# Nanobody design against a DUF2867 domain-containing protein

Target, a DUF2867 domain-containing protein from Actinomycetota (possibly a single domain of it): MEQLSYIDEHVIRIDAPPSRVWDGLRHYVDGFLRSAEHNALGFLLGARPRAGFAIGGVDPEMQLTLTGQHRFSRYELVFELAEARDGGTQLRAQTYADFPGLRGRIYRALVIGTRGHVVATNHILHSVKRQIVGKH

Starting nanobody (VHH): QVQLVESGGGLVQPGGSLRLSCVASGFTISTYLINWFRQAPGKEREFVAGVRGGGSTTYYADSVKGRFTVSRDDAKNTVYLQMNSLKPEDTGVYYCKRPGDTDDLYLWGQGTQVTVSS

Structure prediction before any mutation:
Amino acid sequence: MEQLSYIDEHVIRIDAPPSRVWDGLRHYVDGFLRSAEHNALGFLLGARPRAGFAIGGVDPEMQLTLTGQHRFSRYELVFELAEARDGGTQLRAQTYADFPGLRGRIYRALVIGTRGHVVATNHILHSVKRQIVGKH
Amino acid sequence: QVQLVESGGGLVQPGGSLRLSCVASGFTISTYLINWFRQAPGKEREFVAGVRGGGSTTYYADSVKGRFTVSRDDAKNTVYLQMNSLKPEDTGVYYCKRPGDTDDLYLWGQGTQVTVSS
């Protein structure tokens, strides 16, 4: 059984029902994974899979789990959807990771300690929102 | 009504063990990631352990790895935290948490006090 540490989570509200948010999330993630397959940074980090993430679990309209690892970290990014009372959707991104060894601890400081992952995670969330709300 | 209720806390000496329970009512835990957090006086809440819906993946803070075990019993709608080899640093109020529903970012329990002292 894999054991990862909780890092943080972020949430946004999207003014669309869970089914539309789910479709948008899947579309964004599928496109991201395809475009990142030949990423030079992922190659240098030794990412497996090469795109940085693979889909590790799917619970339609409720949860999407992305998993991955590279030479400094093993990680999961979990997206969860919850319907708001007003018919909108809360989209959460939860980050779990492990940073083994001295090199892993240094990498954690550079990425987590500088809050770089916060910027990246929020970029993903807002990109999904823009993709859904901007497309009528 | 939707709530989480923690129990099983207490006073214990260093090296001792406690088992916490988090009982859910008003919803079923089967699809939720349920996390344990703790808060010592004057400090921020910190993640302790979590278990994903479906029961196969667990998560632990580095400070408790090897000492704590999180588990779930979906039939009893309950999540457990087995705490072994307790240290004074483990002292605090322990909360279970579910991702929030429609009006809140998180659903928290009221907490159960764990005190590790000589």

The site consists mostly of the target's β-strands and includes its N-terminal segment. It mixes acidic side chains, such as Asp59, Glu76 and Glu80, with basic ones such as Arg92 and hydrophobic or aromatic ones such as Leu4, Val78 and Tyr96.

All structures and binding changes here are computed predictions, with nothing measured in the lab. Residues are numbered sequentially along each chain, not by an antibody scheme. Each variant is built on the running best, initially the starting nanobody, and compared with it.

## Positions across the three CDRs

By the model's reckoning, the variant with P99Q and Y106Q, both in CDR3, is a weaker binder than the running best. Flexible amides replace a rigid proline and an aromatic ring. Neither this variant nor the starting nanobody can be placed reliably on the target, so contacts cannot explain the loss.

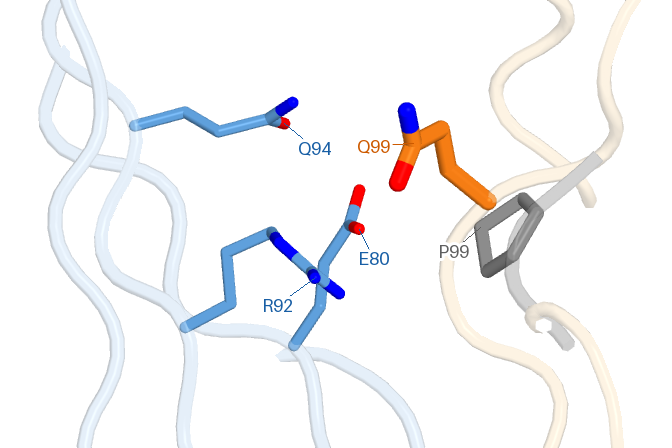
P99Q near target Glu80, Arg92 and Gln94, with the old binder laid onto the new pose, the old side chain in gray, the new in orange and target residues in blue. The close-ups each come from a single predicted structure, whose polar contacts are dashed; some don't hold up in repeat predictions, and the text doesn't count them.

Here N35S in CDR1 and S56T in CDR2 together lower predicted binding. Both positions stay polar, one becoming shorter and the other gaining a methyl branch. The binding mode remains unresolved.

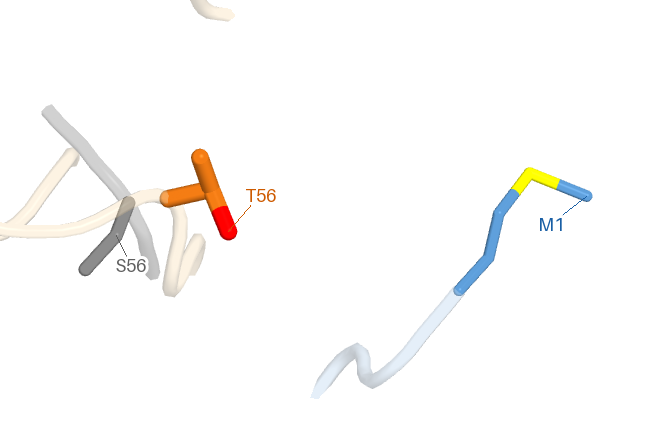
S56T beside target Met1.

After Y59I in CDR2 and P99R in CDR3, modelled binding to the target is reduced. Arginine might seem suited to a site rich in acids, but it arrives along with the loss of a tyrosine, and there is no dependable structure to show what either substitution does.

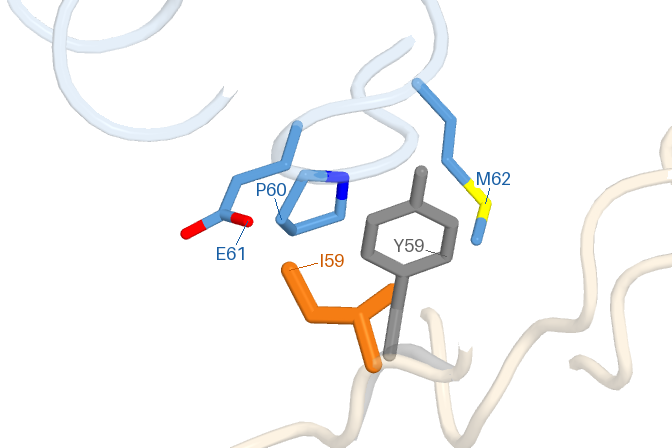
Y59I with target Pro60, Glu61 and Met62, the old binder laid onto the new pose.

Bearing the Y59W substitution alone, the nanobody is predicted to bind the target less strongly. Tryptophan is larger than tyrosine and lacks its hydroxyl. The placement is again uncertain, but the result suggests that being aromatic is not enough at this position.

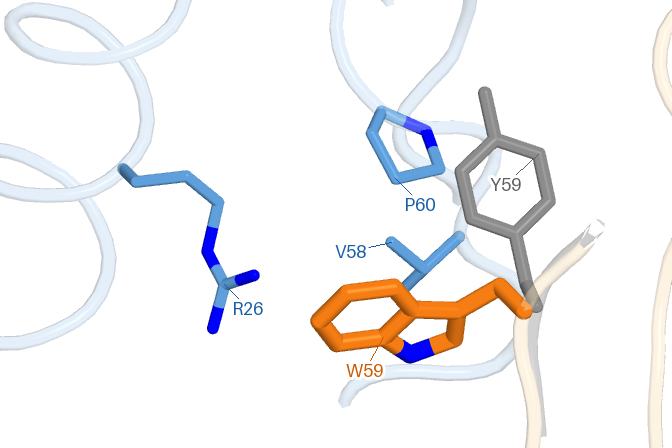
Y59W with target Arg26, Val58 and Pro60, the old binder laid onto the new pose.

Given T31P in CDR1 and P99I in CDR3, the variant is expected to fall short of the running best in binding the target. One loop gains a proline's backbone constraint and the other loses it. Either could change shape, though the complex is too poorly defined to tell.

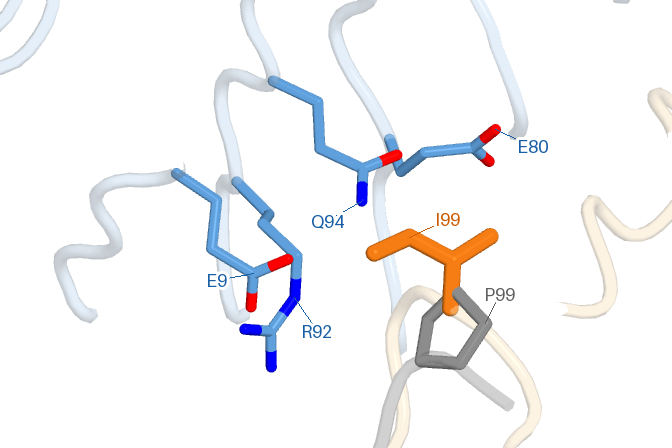
P99I among target Glu9, Glu80, Arg92 and Gln94.

Y59F with P99S is likely a setback for predicted binding. Phenylalanine removes only the tyrosine hydroxyl, while serine frees the CDR3 backbone. Their effects cannot be separated, and the nanobody still has no settled position on the target.

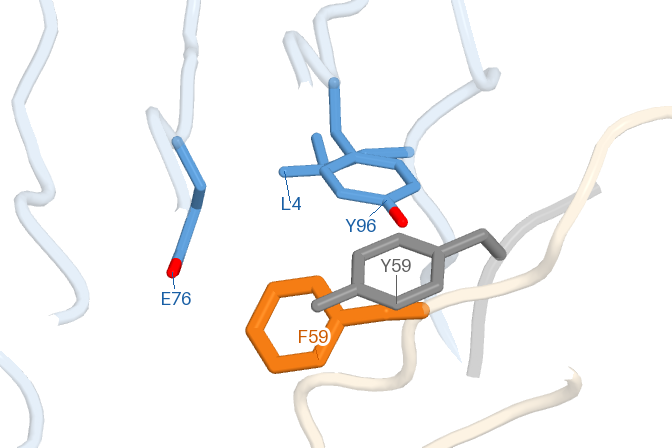
Y59F beside target Leu4, Glu76 and Tyr96.

## CDR2 and the surrounding loops

By the model's reckoning, the T57S variant is a stronger binder than the running best. The complex now has a defined pose, in which Ser57 of CDR2 hydrogen-bonds to target Glu76. Serine keeps threonine's hydroxyl without its methyl group, which may let it approach the carboxylate more easily. T57S is carried forward.

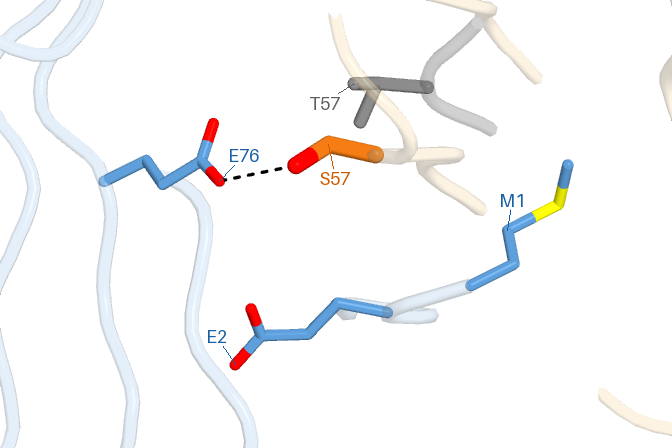
T57S with target Met1, Glu2 and Glu76.

Here T31Q in CDR1 and D103N in CDR3 sharply lower predicted binding. In the running best, binder Thr31 only grazes target Asp59 and Gln63, while binder Asp103 forms a salt bridge with target Arg92. The variant can no longer be placed with confidence. Neutralizing the aspartate is a plausible cause, although the longer side chain at position 31 may contribute.

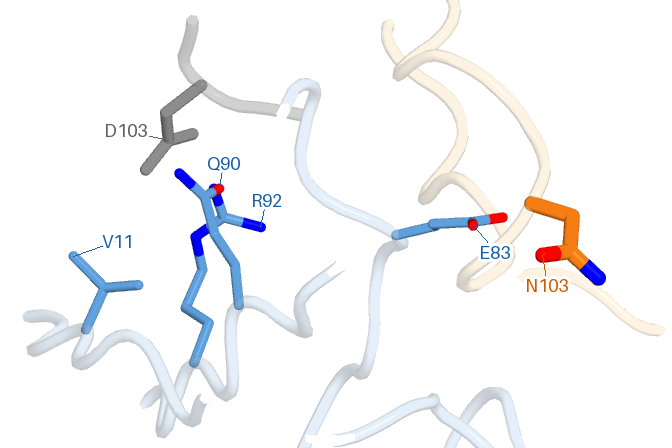
D103N near target Glu83, Gln90 and Arg92, with the variant laid onto the earlier design's pose.

After Y59V in CDR2 and K97P in CDR3, computed binding is greatly reduced. Binder Tyr59 lies against target Leu4, Glu76 and Tyr96 and hydrogen-bonds to Glu76, and valine has neither its reach nor its hydroxyl. Binder Lys97 sits near the like charge of target Arg92, but any relief from removing it appears to be outweighed. Proline may also distort the base of CDR3, and no reliable pose remains.

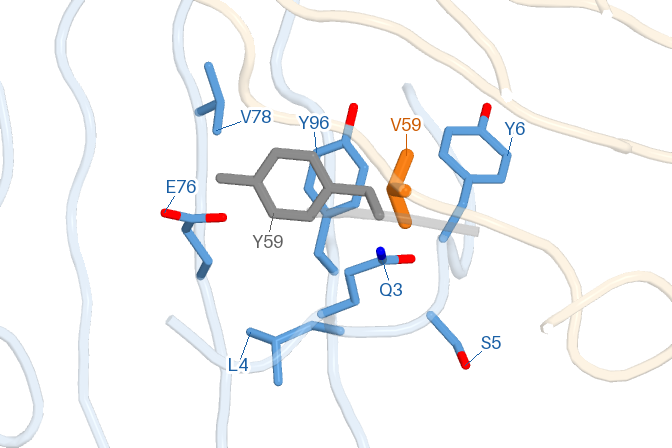
Y59V with target Leu4, Tyr6, Glu76, Val78 and Tyr96.

Bearing only Y59L, the nanobody is predicted to bind the target far less strongly. Its placement becomes uncertain, this time through position 59 alone. Leucine is hydrophobic but offers no flat ring and no side-chain hydrogen bond to target Glu76. A need for both ring and hydroxyl would also fit the Ile, Trp, Phe and Val variants.

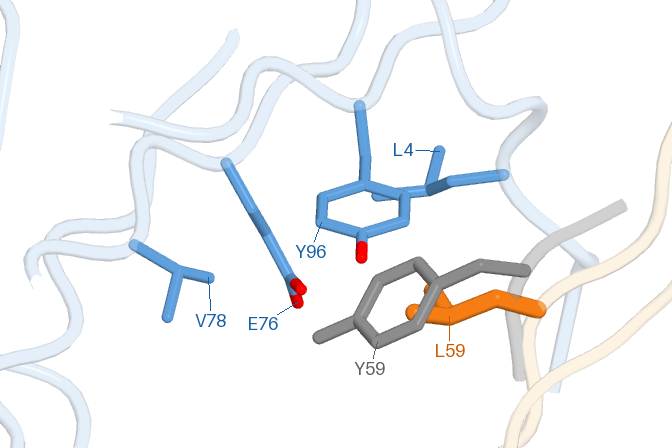
Y59L beside target Leu4, Glu76, Val78 and Tyr96.

## The loops along the target's strands

Given L33F in CDR1, the variant is expected to fall far short of the running best in binding the target. Binder Leu33 makes only glancing contact with target Gln63, Val78, Glu80, Gln94 and Tyr96, which might suggest room to fill. With phenylalanine, however, the defined pose disappears. A rigid ring may be too bulky for this partly polar patch.

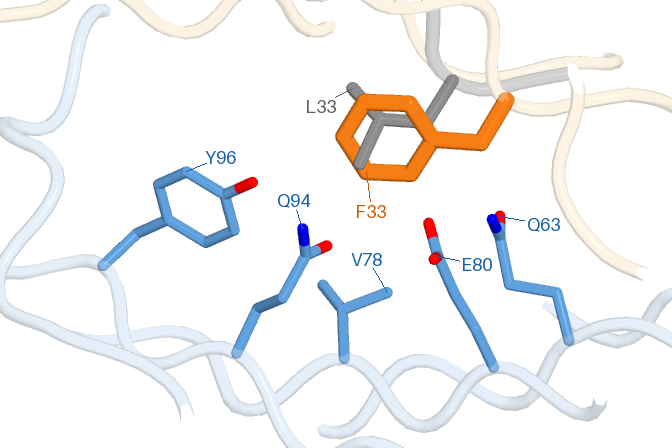
L33F among target Gln63, Val78, Glu80, Gln94 and Tyr96.

S56A in CDR2 with T102L in CDR3 is likely a major setback for modelled binding. Binder Ser56 rests against target Met1 and shares a backbone hydrogen bond with Glu2, while binder Thr102 brushes target Ala82 and Glu83. Both substitutions remove a hydroxyl, and the variant has no trustworthy pose. Alanine could in principle keep the backbone bond, so the contacts do not readily explain a loss this large.

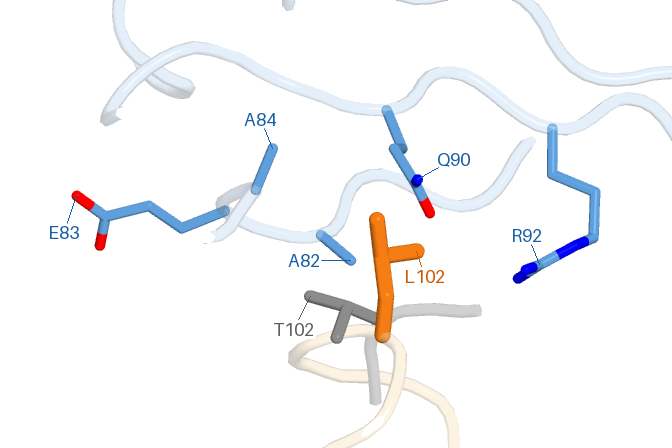
T102L near target Ala82, Glu83 and Ala84, with the variant laid onto the earlier design's pose.

By the model's reckoning, the variant with Y32L in CDR1 and D101G in CDR3 is a much stronger binder than the running best. Binder Tyr32 leans on target Met62, whereas Leu32 sits against target Asp59, and the neighbouring binder Leu33 gains a backbone hydrogen bond to target Gln63. In CDR3, Asp101 hardly reaches target Ala82, but Gly101 forms a backbone-to-backbone hydrogen bond with target Glu83.

The smaller leucine may let CDR1 settle closer, while glycine adds flexibility and removes a negative charge near an acidic stretch. Neither substitution is tested alone, so the gain belongs to the pair. Both join T57S in the running best.

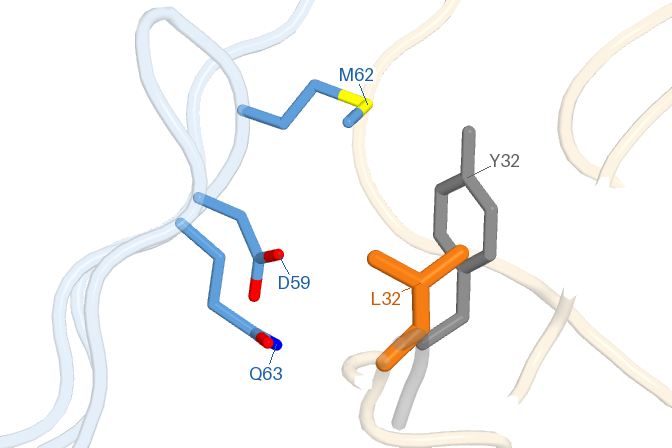
Y32L with target Asp59, Met62 and Gln63.

## Around target Glu76, Gln63 and the N-terminus

Here R52S in CDR2 keeps predicted binding roughly steady. Binder Arg52 forms a salt bridge with target Glu76, lies against Thr65 and hydrogen-bonds to the backbone of Gly56, while serine makes no lasting contact with the target. The contacts alone do not explain the tie. Perhaps the cost of desolvating and ordering a long, charged side chain cancels what it earns. The running best keeps Arg52.

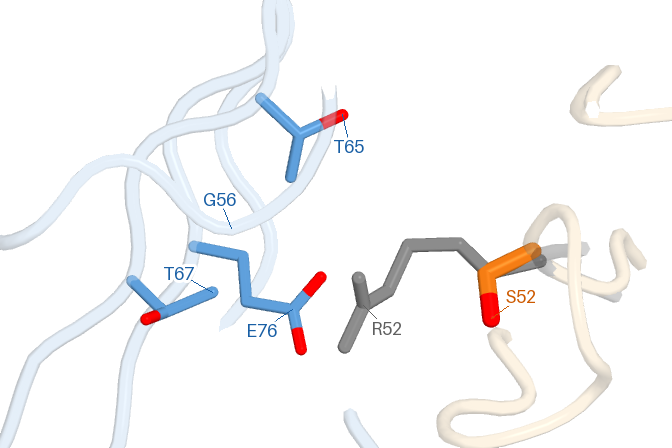
R52S with target Gly56, Thr65, Thr67 and Glu76.

After L33N in CDR1 and T58A in CDR2, predicted binding to the target is improved. Binder Asn33 gives up leucine's contact with target Val78 but keeps the backbone hydrogen bond to Gln63, and now also nestles against that glutamine and hydrogen-bonds to it through its side chain. An amide partner for Gln63 may suit this spot better than either leucine or phenylalanine.

Binder Ala58 retains threonine's backbone hydrogen bonds with target Glu2 and Leu4 and adds packing against Met1. Elsewhere, binder Arg52 loses contact with target Thr65. Either substitution could account for the gain, and both are kept.

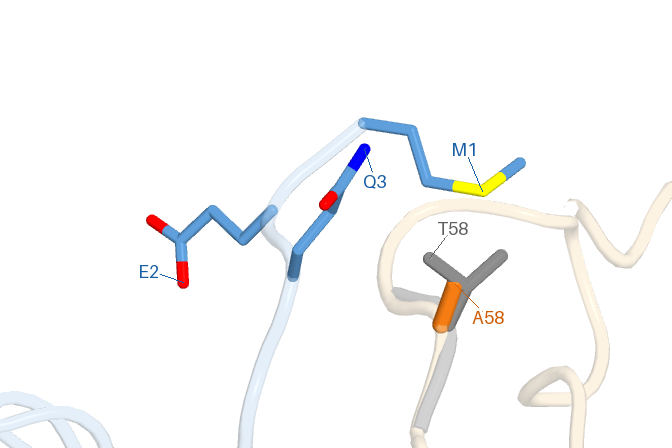
T58A beside target Met1, Glu2 and Gln3.

## The whole interface

The overall best design carries Y32L, L33N, T57S, T58A and D101G. It has a confidently modelled interface and is predicted to bind far better than the starting nanobody.

Final sequence: QVQLVESGGGLVQPGGSLRLSCVASGFTISTLNINWFRQAPGKEREFVAGVRGGGSSAYYADSVKGRFTVSRDDAKNTVYLQMNSLKPEDTGVYYCKRPGGTDDLYLWGQGTQVTVSS

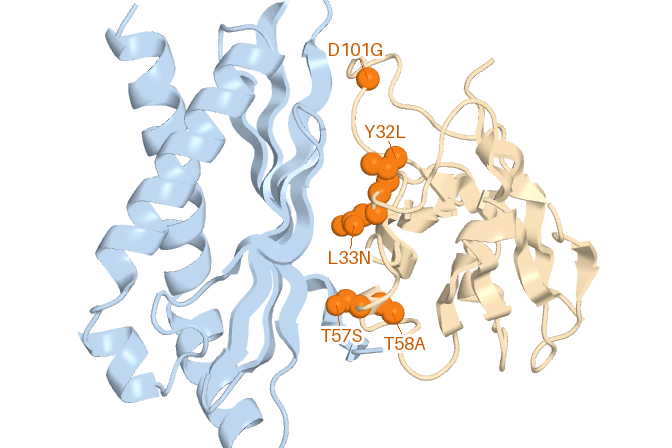
The final complex, with the target in pale blue, the binder in pale orange and the side chains that differ from the start as orange spheres.

The predictions favor a binder that pairs its backbone with the target's N-terminal strand, here through positions 56, 58 and 60. Within that stretch, the clearest side-chain preferences are serine over threonine at 57 and tyrosine at 59. Both offer a hydroxyl to target Glu76, and the tyrosine also covers Leu4 and Tyr96. The framework extends this surface: binder Phe47 meets target Tyr6 and Tyr96, while binder Asp62 and Lys65 form salt bridges with target Arg108 and Asp98, respectively.

On the evidence of paired substitutions, the predictions also favor binder Leu32 against target Asp59, an amide at 33 for target Gln63, a small side chain at 58 beside target Met1, and glycine at 101 along the backbone of target Glu83. CDR3 supplies complementary charges, with Lys97, Asp103 and Asp104 meeting target Glu80, Arg92 and Arg85, respectively. Not every salt bridge is essential, since binder Arg52 can give way to serine with little predicted change.

The substitutions most clearly disfavored are replacing binder Tyr59 and placing a bulky ring at 33. Changes to binder Thr31, Ser56, Lys97, Pro99 and Asp103 also call for caution, although their predicted losses always come alongside a second substitution.